Nanobody mutations against a Staphylococcus HeH/LEM domain-containing protein

Target sequence: MSEYIAKANILFDGAVYFTGETLHLTDADASRIKRYIEPINKKTKQPQPQPTKVDYNELTTSELKKLVEERNLDVVATGKNGSPIKADYVKALEQSDE

Starting nanobody: QVQLVESGGGLVQAGGSLRLACIASGRIDDFYLMAWFRQAPGKEREFVAAIYNKEGSSYYGESVKGRFTISRDNAKNTVYLQMNRLKPEDTAVYFCAAWEDEYYDLVVLDELDFWGQGTQVTVSS

In silico complex, binder last:
């Protein structure tokens, strides 16, 4: 099951979830009402104030970029044409945790 | 063909009570869920209450919990909304709605299959 934010009032498994509330749906259920929900990205489920070590390689590049921006980190690009790649973002985040 | 007709709306003073009725033409036992919504001018439609056909379990929006009661009378093909301790903020057009699908454990309440025309409730201060 994955976590979603309700964009409408949803009755699920005997409980009502109002707009803005969090609900947990299977992929099948989520597909049936996709227009009325929004996925919660992995960062809201994984990061904690004092977490165990986070495996940044499991995050998407988009999520990694957001973390780098939030922490005001410099990323050393090693990609083609000077573009950063996923590994560059991971390195920056891992170094910041040291 | 199913039609839902609301009645019982009107003008009432604050602190008063009204009882809305939603009368279904056709086979009300075909609906797994019946609900009330309301919409005030310039505002979005708000969930008020819902009742399951089978077990009669009921659910309420936070703004009406403890003041409103939803009930069902299968013999009269009618769902009721008893509204007590009414406030000016309860002024709205009240809509009855119904969900026909037997898979009622996942229902988007804002997009039910059948809707009534609405009945005006006005609460004066």
């Amino acid at each position: 099951m994955s976590e979603y934010i309700a964009k409408a009032n949803i009755l699920f498994d005997g409980a009502v979830y109002f707009t803005g509330e969090t609900l947990h749906l299977t992929d099948a259920d989520a597909s049936r009402i996709k227009r009325y929900i929004e996925p919660i990205n992995k960062k809201t489920k994984q990061p904690q104030p004092q977490p165990t070590k986070v495996d940044y390689n499991e995050l998407t590049t988009s999520e990694l970029k957001k973390l780098v921006e939030e922490r005001n980190l410099d990323v050393v690009a090693t990609g083609k044409n000077g573009s950063p790649i996923k590994a560059d973002y991971v390195k920056a985040l891992e170094q910041s945790d040291e | 063909q199913v039609q839902l007709v609301e009645s019982g709306g009107g003008l009432v003073q604050a602190g008063g009570s009204l009882r809305l009725a939603c009368i279904a033409s056709g086979r009300i036992d075909d609906f797994y869920l019946m609900a009330w919504f309301r919409q005030a001018p310039g505002k979005e439609r708000e969930f008020v209450a819902a009742i399951y056909n089978k077990e009669g379990s009921s659910y309420y929006g936070e703004s009406v919990k403890g003041r409103f009661t939803i009930s069902r009378d299968n013999a009269k093909n009618t769902v009721y909304l008893q509204m007590n301790r009414l406030k000016p903020e309860d002024t709205a057009v009240y809509f009855c709605a119904a969900w026909e699908d037997e898979y009622y454990d996942l229902v988007v309440l804002d997009e039910l299959d059948f809707w009534g025309q609405g009945t005006q409730v006005t609460v004066s201060s």

The site spans the target's strand residues I10–F12, A15 and V16, neighboring loops, and helical D29, R32 and I33. The nanobody's CDR3 pairs backbone to backbone with target N9, L11 and D13, while CDR2 and framework F47 pack alongside. All structures and outcomes here are computed predictions, with no binding measured experimentally. Numbering is sequential along each chain, and mutations always belong to the binder.

1. What does L106V do in CDR3? Result: The calculation has no real preference, so the starting design stays. Valine touches target F12, D29 and I33, as leucine does. Binder D105 loses its backbone bond to target D13 and approaches the like-charged D29, at no evident net cost.

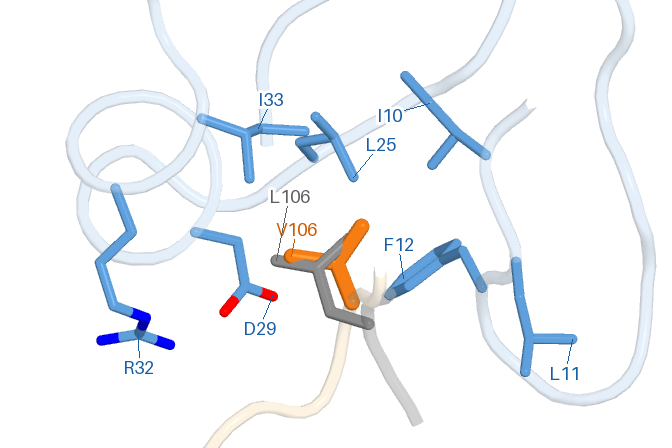
L106V beside target F12, D29 and I33, with the old side chain gray, the new one orange and target residues blue. In every panel, a dashed line is a polar contact in that particular model; the text counts only contacts that most of the models share.

2. How does D110E fare in CDR3? Result: It is favored by the calculation and becomes the best design so far. Glutamate keeps aspartate's contacts with target A8 and N9 and adds a hydrogen bond to the N9 backbone. Its extra length may let the acid settle more comfortably against this loop.

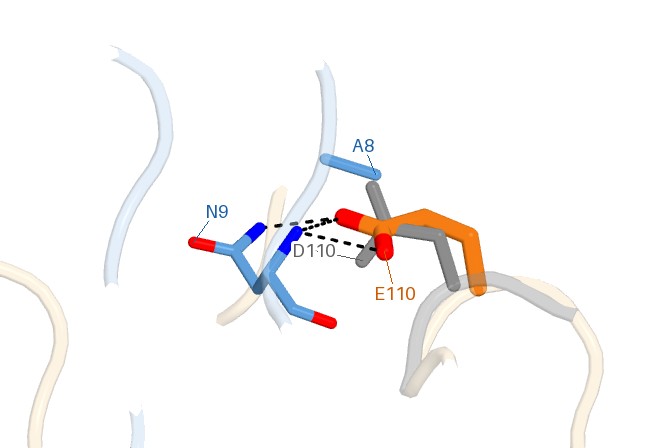
D110E with target A8 and N9.

3. What about E111F, next along CDR3? Result: The calculation disfavors it. In the best design so far, glutamate both packs against target Y36 and hydrogen-bonds to it. Phenylalanine can only pack, suggesting that the polar contact matters.

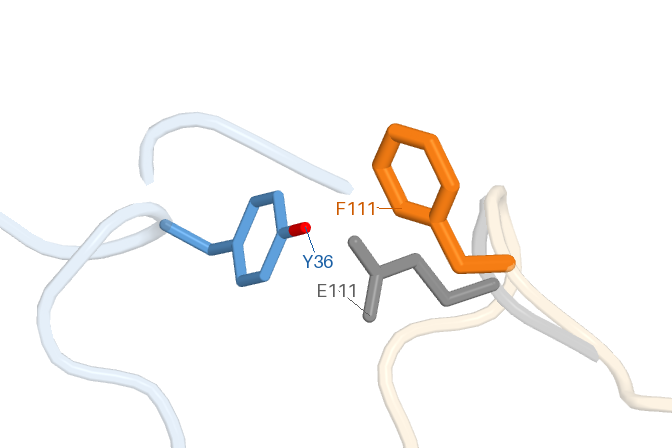
E111F near target Y36, with the old binder overlaid on the new pose.

4. What happens with L109P in CDR3? Result: This candidate is strongly disfavored. Leucine packs against target N9 and V16 and pairs with the N9 backbone, whereas the proline variant cannot be placed reliably. Proline lacks an amide hydrogen and restricts the backbone, which probably disrupts the pairing.

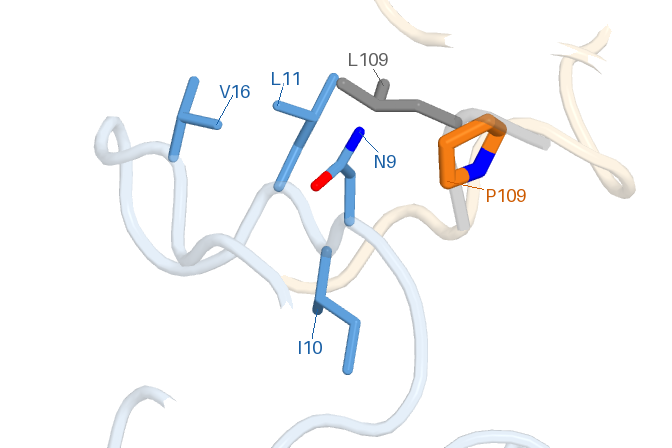
L109P with target N9, I10, L11 and V16.

5. How does the CDR3 pair L109W/E110K compare? Result: It is heavily disfavored by the calculation. No trustworthy pose emerges to replace the original contacts with target A8, N9 and V16. Tryptophan adds bulk and lysine reverses a charge, but this candidate cannot separate their effects.

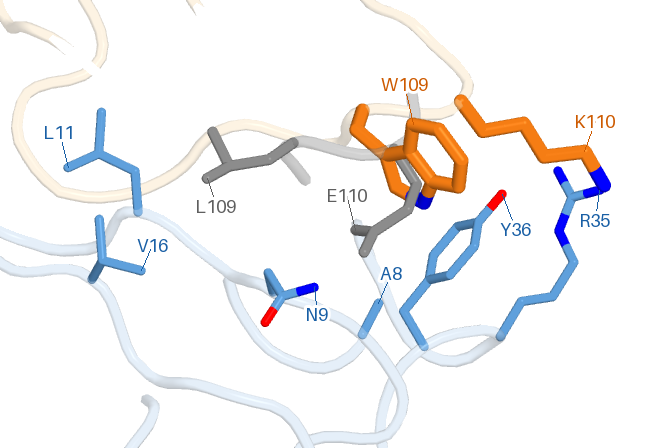
L109W/E110K near target A8, N9, L11 and V16, with the variant overlaid on the earlier pose.

6. And E110K alone? Result: The calculation disfavors it, though less severely. Lysine gives up glutamate's hydrogen bonds to target N9, which it cannot accept, and rests against Y36 instead. The milder outcome suggests that L109W adds a penalty in the previous pair.

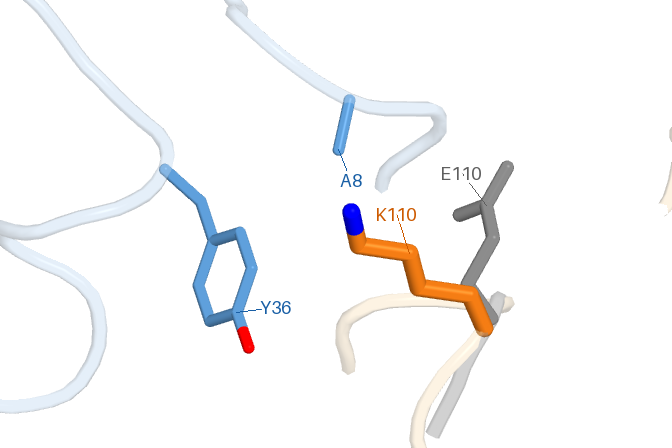
E110K with target A8 and Y36, the old binder overlaid on the new pose.

7. What does Y32R do in CDR1? Result: This mutation is favored and carried forward. Neither side chain touches the target consistently, so any benefit is probably indirect. In CDR3, Y104 gains a hydrogen bond to target D29, while D105 now packs against D13 and bonds to the G14 backbone.

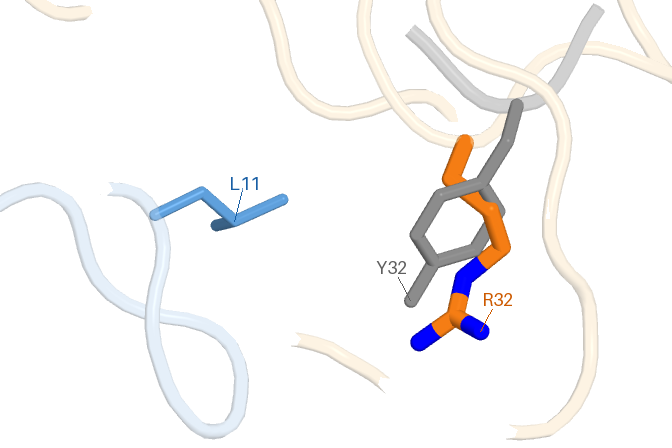
Y32R with target L11.

8. How does D105Y/E110S fare in CDR3? Result: The pair is disfavored by the calculation. Tyrosine keeps the backbone pairing with target D13 and reaches F12 and D29, but drops the G14 bond. Serine only grazes N9, and binder Y104 loses its bond to D29. Either mutation could be responsible.

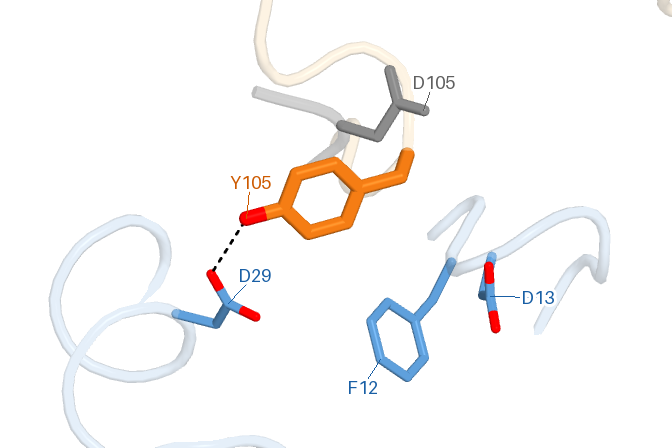
D105Y with target F12, D13 and D29, the old binder overlaid on the new pose.

9. What follows from V107L in CDR3? Result: The calculation favors keeping valine. Both residues pack against target L11 and pair with its backbone, so local contacts do not explain the difference. Binder Y104 loses its bond to target D29, perhaps because leucine shifts the loop.

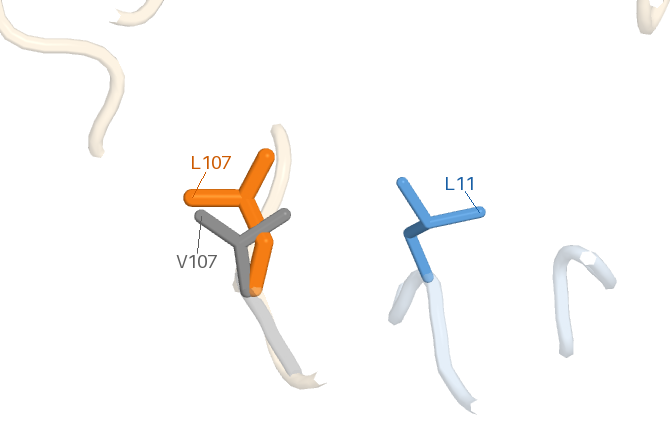
V107L against target L11.

10. What does Y52L/S57R do in CDR2? Result: Strongly favored by the calculation, it becomes the best design so far. Leucine keeps tyrosine's contact with target L11 but leaves G14, whose backbone now bonds to arginine where serine had no lasting contact. Binder Y59 also gains a bond to the V16 backbone. The smaller residue may make room for the longer one, though neither is tested alone.

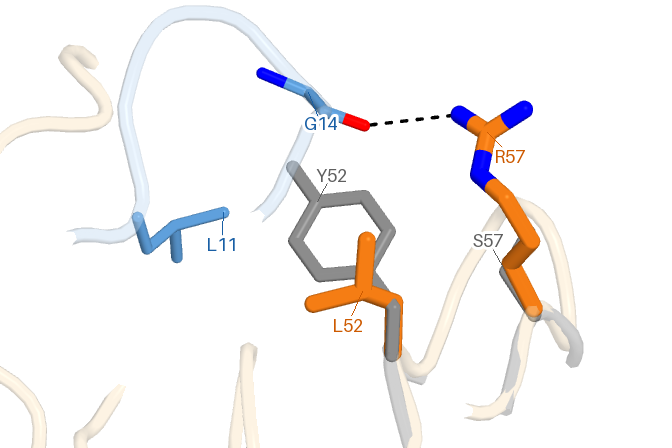
Y52L/S57R with target L11 and G14, the old binder overlaid on the new pose.

11. How does D105N/E110D compare in CDR3? Result: The calculation disfavors it by a wide margin. Asparagine retains the backbone pairing with target D13 but loses the G14 bond and the packing against L11, F12 and D13. Aspartate at 110 still hydrogen-bonds to N9 but no longer packs against it. Both losses may contribute.

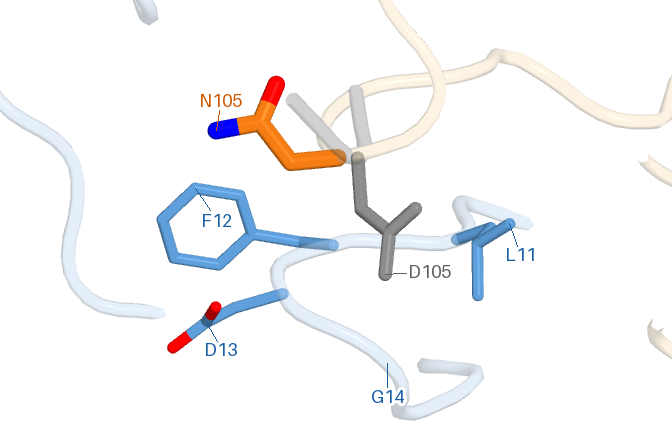
D105N with target L11, F12, D13 and G14.

12. What about Y59M in CDR2? Result: Methionine is disfavored. Tyrosine lies across target A15, V16 and F18 and bonds to the V16 backbone, while methionine only packs against V16. This surface seems to suit a broad ring with a polar tip.

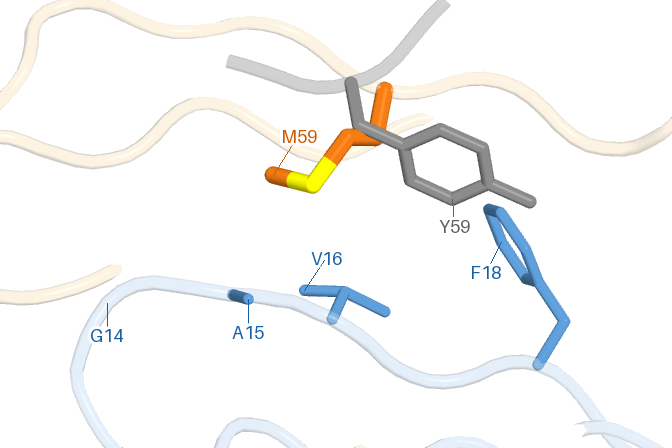
Y59M with target A15, V16 and F18.

13. How does L106V fare in the current background? Result: This time the calculation strongly disfavors it. Valine keeps target D29 and I33 but trades R32 for F12. Binder Y104 loses its hold on D29, and Y59 its bond to V16. Both interactions arose after the first candidate, which may explain why the same shortening now costs so much.

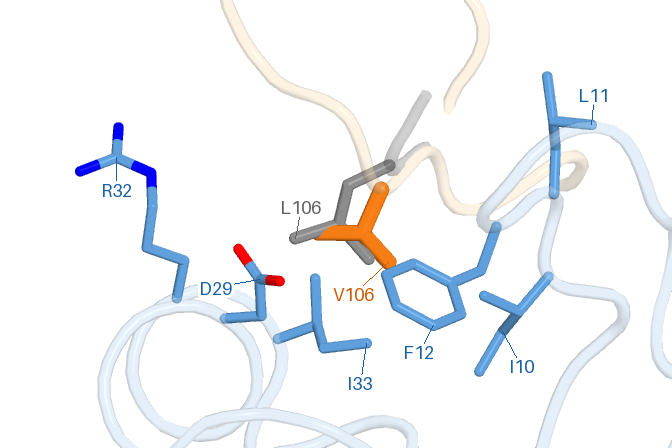
L106V with target F12, D29, R32 and I33.

14. What happens with D105T in CDR3? Result: Aspartate remains favored. Threonine keeps only the backbone pairing with target D13, losing the G14 bond and nearby packing, and binder Y104 lets go of D29. A short, branched side chain apparently cannot hold the loop the same way.

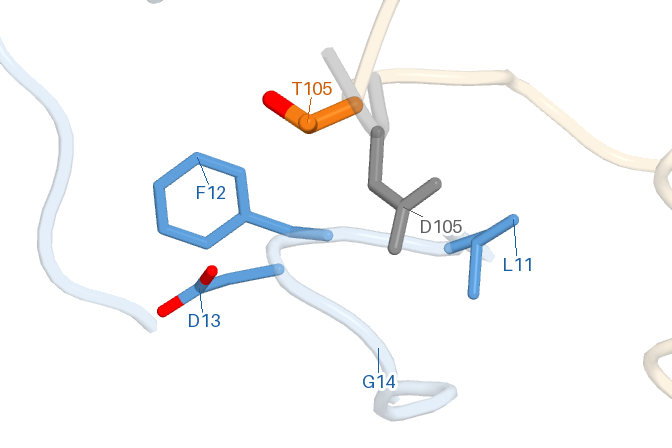
D105T with target L11, F12, D13 and G14.

15. What does G56D/L106V do across CDR2 and CDR3? Result: The combination is strongly disfavored. Position 56 makes no stable target contact before or after. Valine again swaps target R32 for F12, binder Y104 releases D29, and binder D105 nears that like-charged residue. L106V alone carries a large penalty, so G56D's role is unclear.

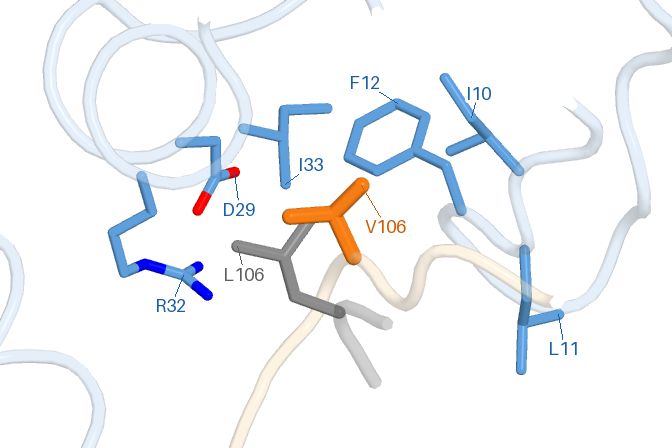
L106V with target F12, D29, R32 and I33, the old binder overlaid on the new pose.

16. And D105N alone? Result: It is disfavored by the calculation. Despite its similar shape, asparagine again keeps only the backbone pairing with target D13, and binder Y104 loses D29. The carboxylate therefore seems important. The penalty is smaller than for D105N/E110D, suggesting that glutamate at 110 still helps.

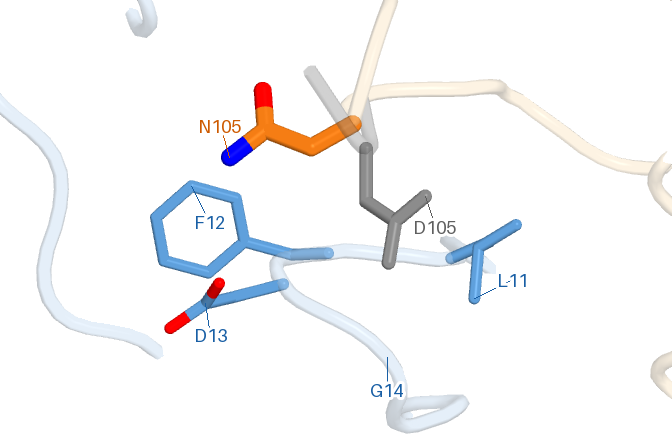
D105N with target L11, F12, D13 and G14.

The best design overall is candidate 10, carrying Y32R/Y52L/S57R/D110E. The calculation strongly favors it over the start, with moderate confidence in the predicted interface.

Final nanobody: QVQLVESGGGLVQAGGSLRLACIASGRIDDFRLMAWFRQAPGKEREFVAAILNKEGRSYYGESVKGRFTISRDNAKNTVYLQMNRLKPEDTAVYFCAAWEDEYYDLVVLEELDFWGQGTQVTVSS

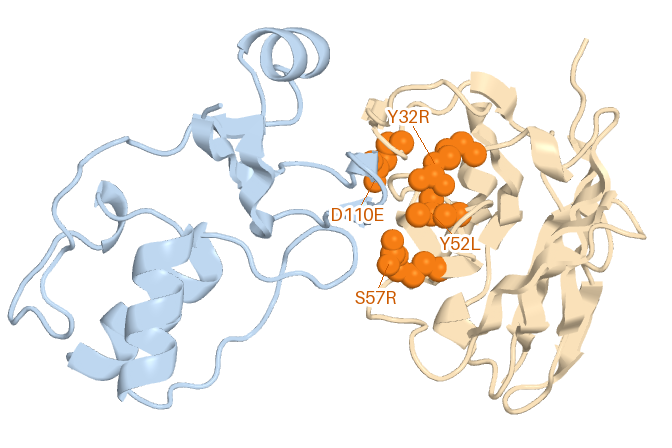
The final complex, with the target pale blue, the binder pale orange and side chains changed from the start as orange spheres.

What does this target want from a binder? The predictions favor a CDR3 whose positions 105, 107 and 109 pair with the backbone of target D13, L11 and N9. They prefer aspartate at 105, valine at 107, and leucine at 106 and 109, with glutamates at 110 and 111 bonding to target N9 and Y36. Binder Y104's bond to target D29 is missing from many disfavored candidates and looks worth preserving.

Outside CDR3, the predictions favor binder L52 and R57 together against target L11 and G14, tyrosine at 59 across A15, V16 and F18, and arginine at binder position 32, probably as indirect support. They argue against proline or, probably, tryptophan at 109, lysine at 110, neutral replacements for D105 or E111, and shortening L106 once the surrounding contacts have formed.